The site on bis(5'-nucleosyl)-tetraphosphatase [asymmetrical] poses a mixed chemical problem: a strand offers backbone hydrogen bonds, but a binder pairing with it must also accommodate a cluster of aromatic rings bordered by lysines and a glutamate. All structures here are modeled, and the effects on binding are estimates that no experiment has tested.

The target sequence is: MPIEKSAGAVIFRKEKDTIEYLLLHYQAKHWDFPKGNIEKGEKLEDTVRREVKEETGIENIKFALGFKEAIKYFYKLKGRNIFKIVTFFLAETKTKEVKISWEHTGFEWLPYEEALEQLTFKNAKEILKKANEFISRESI

The starting minibinder, of 68 residues, is: DKEEEARQTARDFAREISRRVTGDPDGFDQVISANRLGEDEFEVFLTVFPYSKPFPVRERFIVFLDPR

The predicted pose of the binder on its target:
Amino acid sequence: MPIEKSAGAVIFRKEKDTIEYLLLHYQAKHWDFPKGNIEKGEKLEDTVRREVKEETGIENIKFALGFKEAIKYFYKLKGRNIFKIVTFFLAETKTKEVKISWEHTGFEWLPYEEALEQLTFKNAKEILKKANEFISRESI
Amino acid sequence: DKEEEARQTARDFAREISRRVTGDPDGFDQVISANRLGEDEFEVFLTVFPYSKPFPVRERFIVFLDPR
Repeated sequence: MPIEKSAGAVIFRKEKDTIEYLLLHYQAKHWDFPKGNIEKGEKLEDTVRREVKEETGIENIKFALGFKEAIKYFYKLKGRNIFKIVTFFLAETKTKEVKISWEHTGFEWLPYEEALEQLTFKNAKEILKKANEFISRESI
Repeated sequence: DKEEEARQTARDFAREISRRVTGDPDGFDQVISANRLGEDEFEVFLTVFPYSKPFPVRERFIVFLDPR
């Protein structure tokens, strides 16, 4: 059974007294976090920096130490089931400007409740919940 | 039946693991349940009873029946 491994990040910024999360709208008509396939020899954090830059233009991110959460799921590709594992980090940026890639049709900076509602899939909503709880618990 | 497709995905996964661990794709019992989350999205629970362990192993997957 083919296995794909990707890495991504819940990207947040501080907006006055609130936290805003970056969501991307993909060509396939869903909202999700920036993520992409891990290239040979890459450390996961390097994958995240590369994919975030490629997909959003954001270069300056600071990883929150101690947040590393994975999702696992199956999807179909050319009639075959693919088992996919995505490892998500949590990262802060001070950059608000976003330049989306050809893979995406839009983006939003949203506070927690709106981001939670906007995310398309249950597993992404679960990751956002963990990220928001982590930020609150660790006072970051 | 999309629910059965999602169950079959988990069943195929369990059979592959059983084949690798025991040499027999039917080498342990399994129980599968599924919850539909959307048109092509399912939450699937797989419980297996491996002969080499005194307790069952439970895994949870999201199964998408469309390309991602």

The binder lays its third strand along the target's K72 to K76, while its first helix covers target F74. This design is the current lead at the outset, and all mutations are in the binder.

Round 1 makes E41->Q, I62->V and F64->Y. E41 grazes target F121 and K122. In the third strand, I62 rests on target Y73 and N123, F64 on Y73, Y75 and F121, and both hydrogen-bond to the target's F74 backbone. The predicted call: far worse. No reliable pose emerges to show which change is responsible.

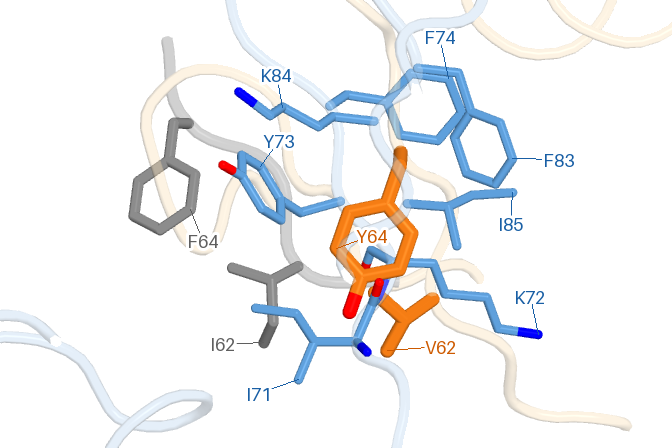
F64->Y and I62->V are overlaid on the earlier pose near target Y73 and F74, with old side chains gray, new ones orange and target residues blue. Each close-up shows one of several predicted models, with close polar atoms joined by dashes; some don't hold up in repeat predictions, and the text doesn't count them.

Round 2 pairs R20->E, at a helix position without steady contact, with D66->K, in a loop whose backbone bonds to target K76. When it comes to this pair, predicted binding stays about where it was. The pose shifts: E20 hydrogen-bonds to target M1 and N81, K66 only brushes target Y75, and binder E43 loses its salt bridge to target K122. Gains and losses seem to cancel, and neither mutation is kept.

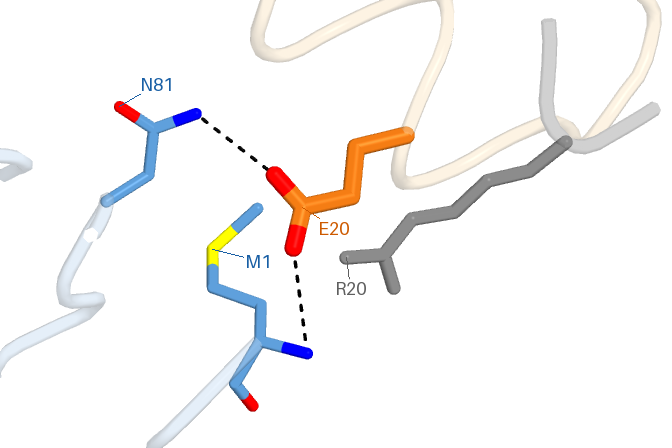
R20->E is shown near target M1 and N81, with the old binder overlaid on the new pose.

Round 3 tries F49->Y, at a second-strand position without steady contact, and V63->I, where valine touches target F74. Provided both are present, the binder's hold is expected to loosen. The model settles on no dependable pose, so contacts cannot explain why.

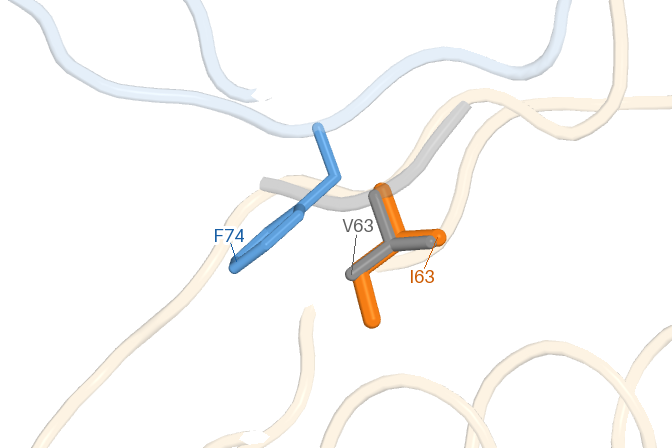
V63->I is shown beside target F74.

Round 4 combines I62->W, facing target Y73 and N123, with R68->M, where the terminal arginine lies against target Y75 and F121. In this variant, predicted recognition is far poorer. Placement is uncertain, though tryptophan may be too bulky for position 62.

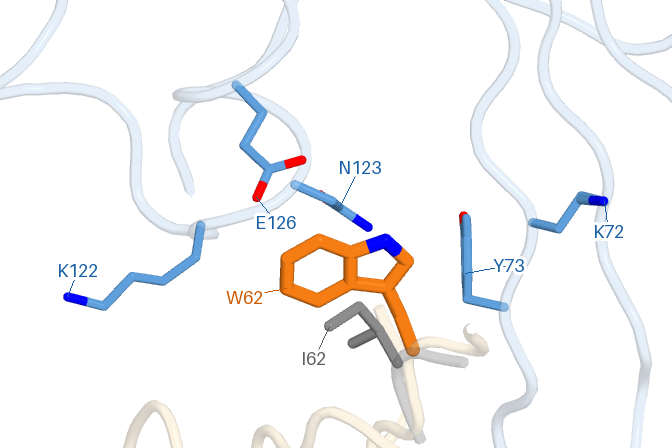
I62->W is shown with target Y73, K122 and N123.

Round 5 makes I62->Y and F64->I, replacing two strand residues that both touch target Y73. For this mutant, computed binding is greatly diminished, with no trustworthy pose. Exchanging the places of ring and branched chain may spoil the fit at either position.

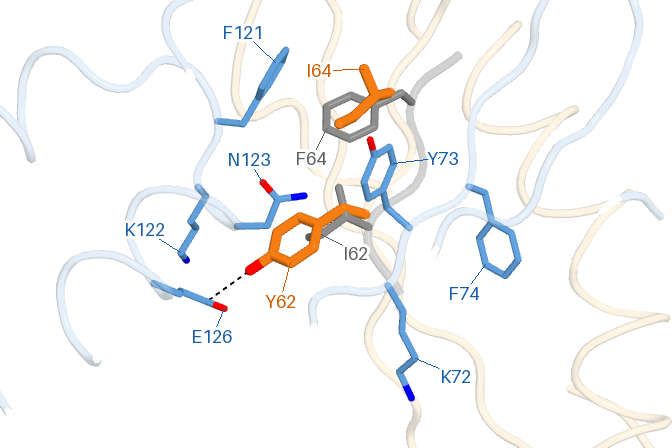
I62->Y and F64->I are shown near target Y73, F121 and N123.

Round 6 joins E41->Q, at the edge of target F121 and K122, to F64->T, in the target's aromatic cluster. The binder bearing them is predicted to underperform the current lead badly. Its pose is unresolved, but threonine would plausibly cover much less of those rings.

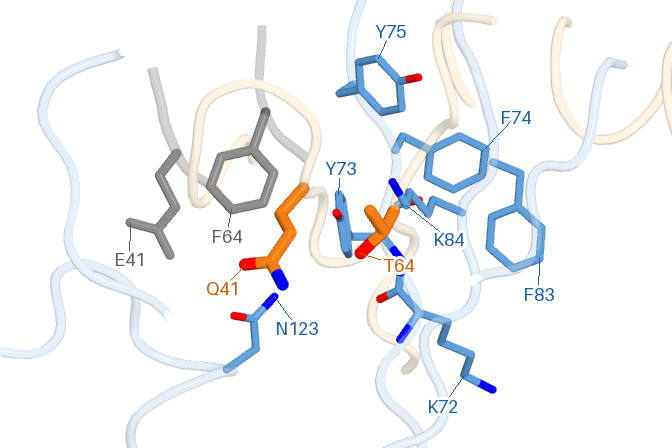
F64->T and E41->Q are overlaid on the earlier pose near target Y73, Y75 and N123.

Round 7 brings E43->Q, F61->M and R68->I. E43 forms a salt bridge with target K122, F61 sits on target F74 and F83, and R68 on target Y75 and F121. The computed call: far worse. Without a reliable pose, lost charge pairing and altered packing are both candidates.

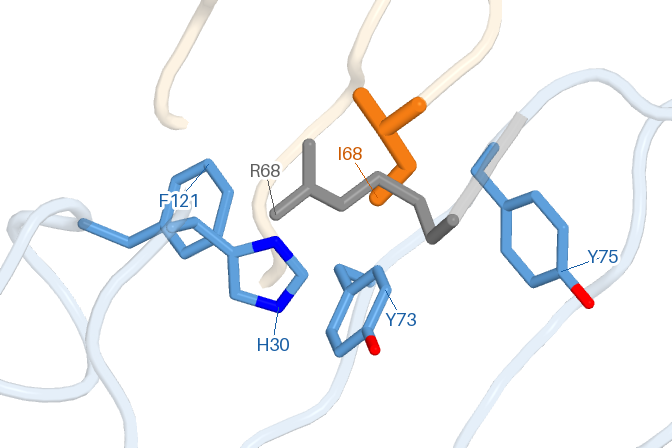
R68->I is shown near target Y73, Y75 and F121.

Round 8 makes E16->I, R60->K and F64->R. E16 in the helix has no steady contact, R60 pairs with target E126 close to the positive K122, and F64 meets the target's rings. As for this trio, modeled binding gets far worse. No pose is secure, though partly burying a charge at 64 could be costly.

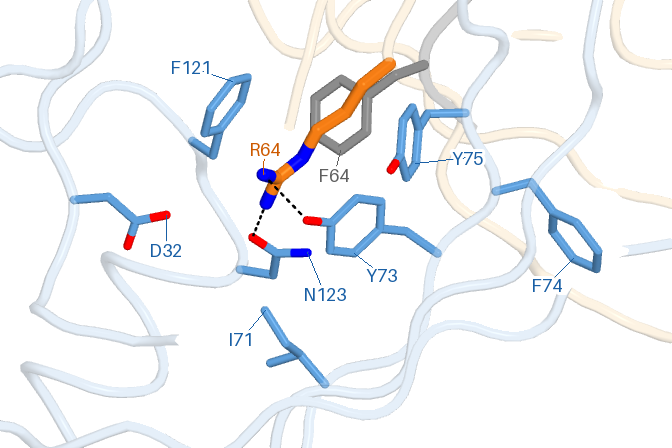
F64->R is shown among target Y73, Y75 and F121.

Round 9 tries F13->W, where the helix touches target M1 and F74, with F64->M at the aromatic cluster. With both present, the predicted hold loosens sharply, and the binder cannot be placed with confidence. Either a larger ring at 13 or a flexible chain at 64 might be responsible.

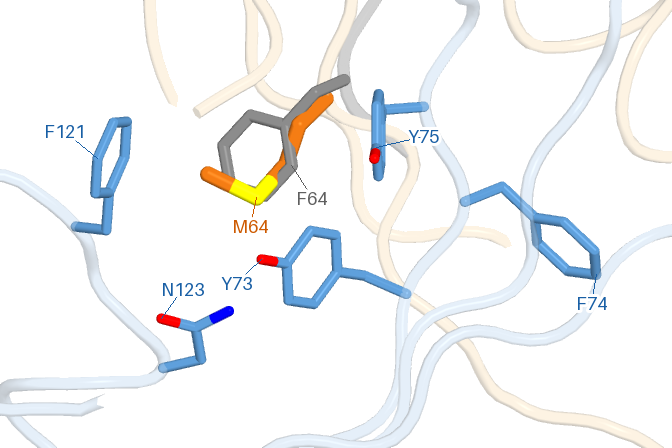
F64->M is shown among target Y73, Y75 and F121.

Round 10 combines E41->Q with P67->V. E41 only skims target F121 and K122, as the loop's P67 does target Y75 and K76. In this variant, modeled recognition is far poorer, with no settled pose. Such light contacts do not explain so large a drop.

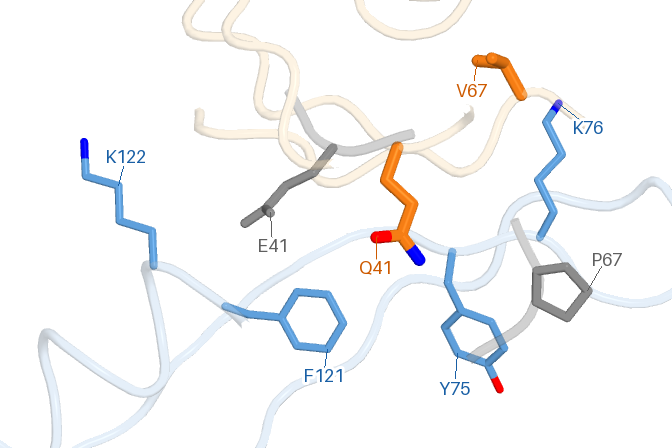
E41->Q and P67->V are overlaid on the earlier pose near target Y75, K76, F121 and K122.

Round 11 makes E41->D, F64->V and R68->V, at three residues that touch target F121, the first only lightly. The mutant's predicted binding is severely diminished. Its pose is uncertain, but shortening all three side chains could leave the aromatic patch poorly covered. The starting design remains the current lead.

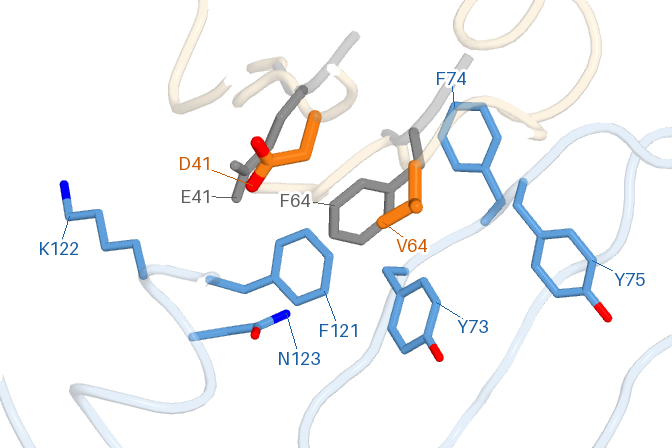
F64->V and E41->D are shown near target Y73, Y75, F121 and K122.

Round 12 brings D40->N, R60->K and I62->T. D40 lies in a loop without steady contact, R60 pairs with target E126, and I62 rests on target Y73 and N123. The binder bearing these is predicted to outperform the current lead by a wide margin, and all three are carried forward. N40 still has no steady contact, K60 grazes target K72 and E126, and T62 keeps the Y73 contact and backbone pairing. Binder E41 and P67 settle against target F121 and L77 respectively, while D66 loses its backbone bond to target K76. A small, polar, strand-favoring threonine may suit the spot beside target N123, though its contribution is not isolated.

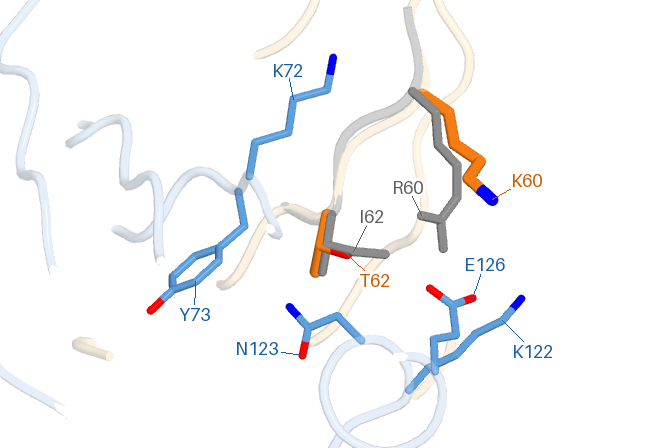
I62->T and R60->K are shown near target K72, Y73, N123 and E126.

Round 13 pairs S33->E, at a first-strand position without steady contact, with V63->M, over target F74. The predicted call: better, making this the current lead. M63 still touches F74, and E33 finds no steady partner. Binder T62 and R68 gain backbone bonds to target K72 and K76, and F13 reaches target F83, although binder E5 and E41 lose contacts. Longer strand pairing may account for the gain.

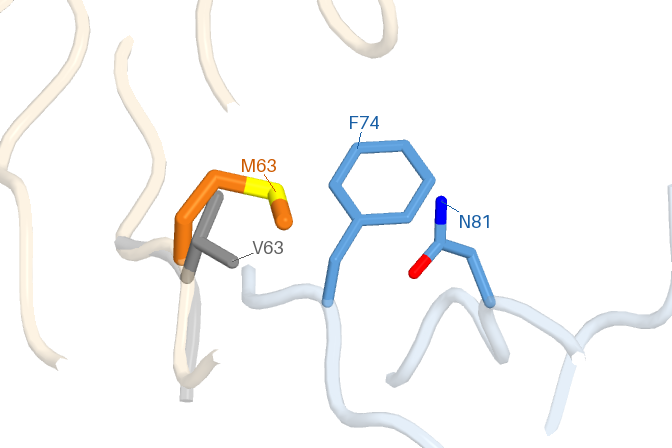
V63->M is shown with target F74 and N81.

Round 14 makes M63->V, restoring valine over target F74, and P67->E, where proline just brushes target K76. When it comes to these two, predicted binding gets better, and both enter the current lead. V63 keeps the F74 contact, while E67 lies along target K76 and L77 and hydrogen-bonds to the backbone of K78 and G79. Binder D66 also regains its backbone bond. A carboxylate is a good partner for backbone amides, so anchoring this target loop is the likely benefit, though the reversion may contribute.

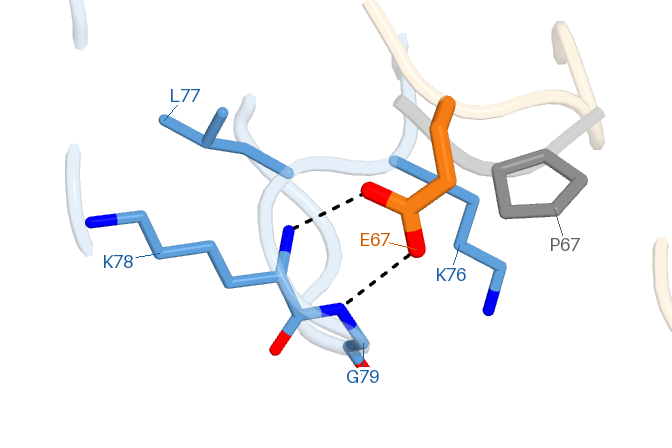
P67->E is shown with target K76, L77, K78 and G79.

Round 15 tries T62->Y and L65->Q. The T62 backbone pairs with target K72 and F74, and the loop's L65 grazes target K76. Provided both mutations are present, the hold is expected to loosen greatly, and neither is kept. Y62 retains the pairing, touches target K122 and N123 and hydrogen-bonds to E126, while Q65 stays marginal. However, binder E43 stops packing against target K122, and D66 loses its backbone bond. The ring may make its contacts by displacing more useful ones.

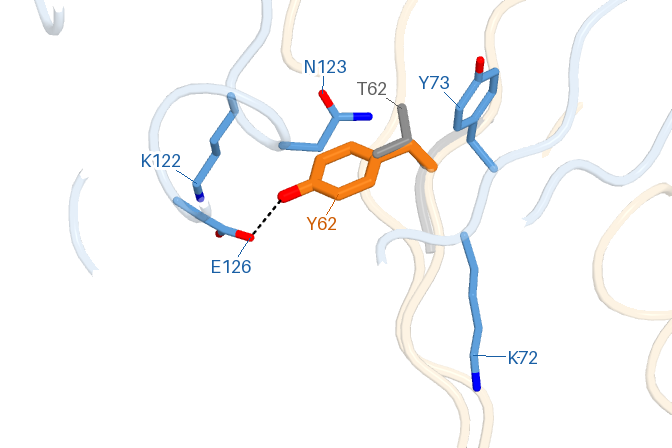
T62->Y is shown near target K122, N123 and E126.

Round 16 combines E5->Y, where the helix forms a salt bridge with target K76, and F64->I, against target Y73, Y75 and F121. In this variant, computed recognition is far poorer, so the current lead stands. Y5 touches K76 without the charge pairing, I64 meets the same rings, and binder D66 and E67 lose bonds to target K76 and G79. The missing salt bridge and the loss of a flat aromatic face could both matter.

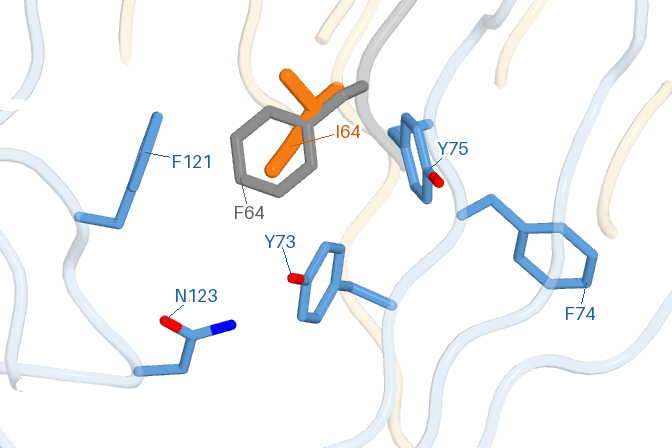
F64->I is shown among target Y73, Y75 and F121.

Round 17 makes K60->R, at the salt bridge to target E126, and F64->Y, in the aromatic cluster. For this mutant, predicted binding is greatly diminished, and it is set aside. R60 keeps the bridge, and Y64 adds packing against target F74 and a hydrogen bond to N123. Binder T9 loses its bond to target N81, and E43 its packing against target K122. Accommodating the hydroxyl may nudge the binder out of place, although arginine could share the blame.

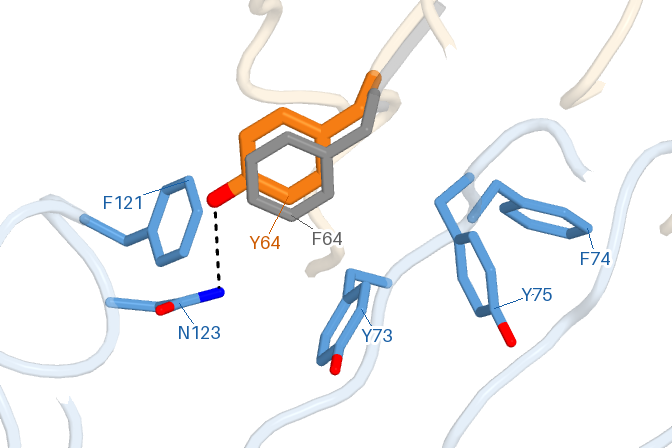
F64->Y is shown with target Y73, F74, Y75, F121 and N123.

The best design overall comes from round 14. It carries S33->E, D40->N, R60->K, I62->T and P67->E, has a confidently modeled interface, and is predicted to bind far better than the start.

Its sequence is: DKEEEARQTARDFAREISRRVTGDPDGFDQVIEANRLGENEFEVFLTVFPYSKPFPVREKFTVFLDER

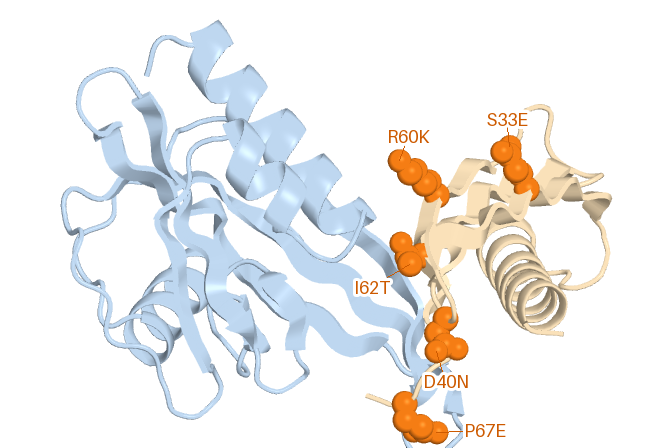
The whole final complex shows the target in pale blue and the binder in pale orange, with side chains that differ from the start as orange spheres.

The predictions favor a binder whose backbone pairs with target K72, F74 and K76 through positions 62, 64, 66 and 68. They favor phenylalanine at 64 against target Y73, Y75 and F121: every variant replacing it fares far worse, though always alongside other mutations. Binder T9, F13, F61 and V63 cover target F74, where methionine also serves at 63. Position 62 appears to suit a small polar threonine, and 67 a glutamate that reaches the target's loop backbone.

Around this core, the favored design matches charges, with binder E5, E43 and E59 facing target K76, K122 and K72, and binder K60 facing target E126. The predictions argue against large rings at 62 and suggest caution in replacing binder E41, despite its light contact. They also argue against adding side-chain hydrogen bonds at the expense of the surrounding fit.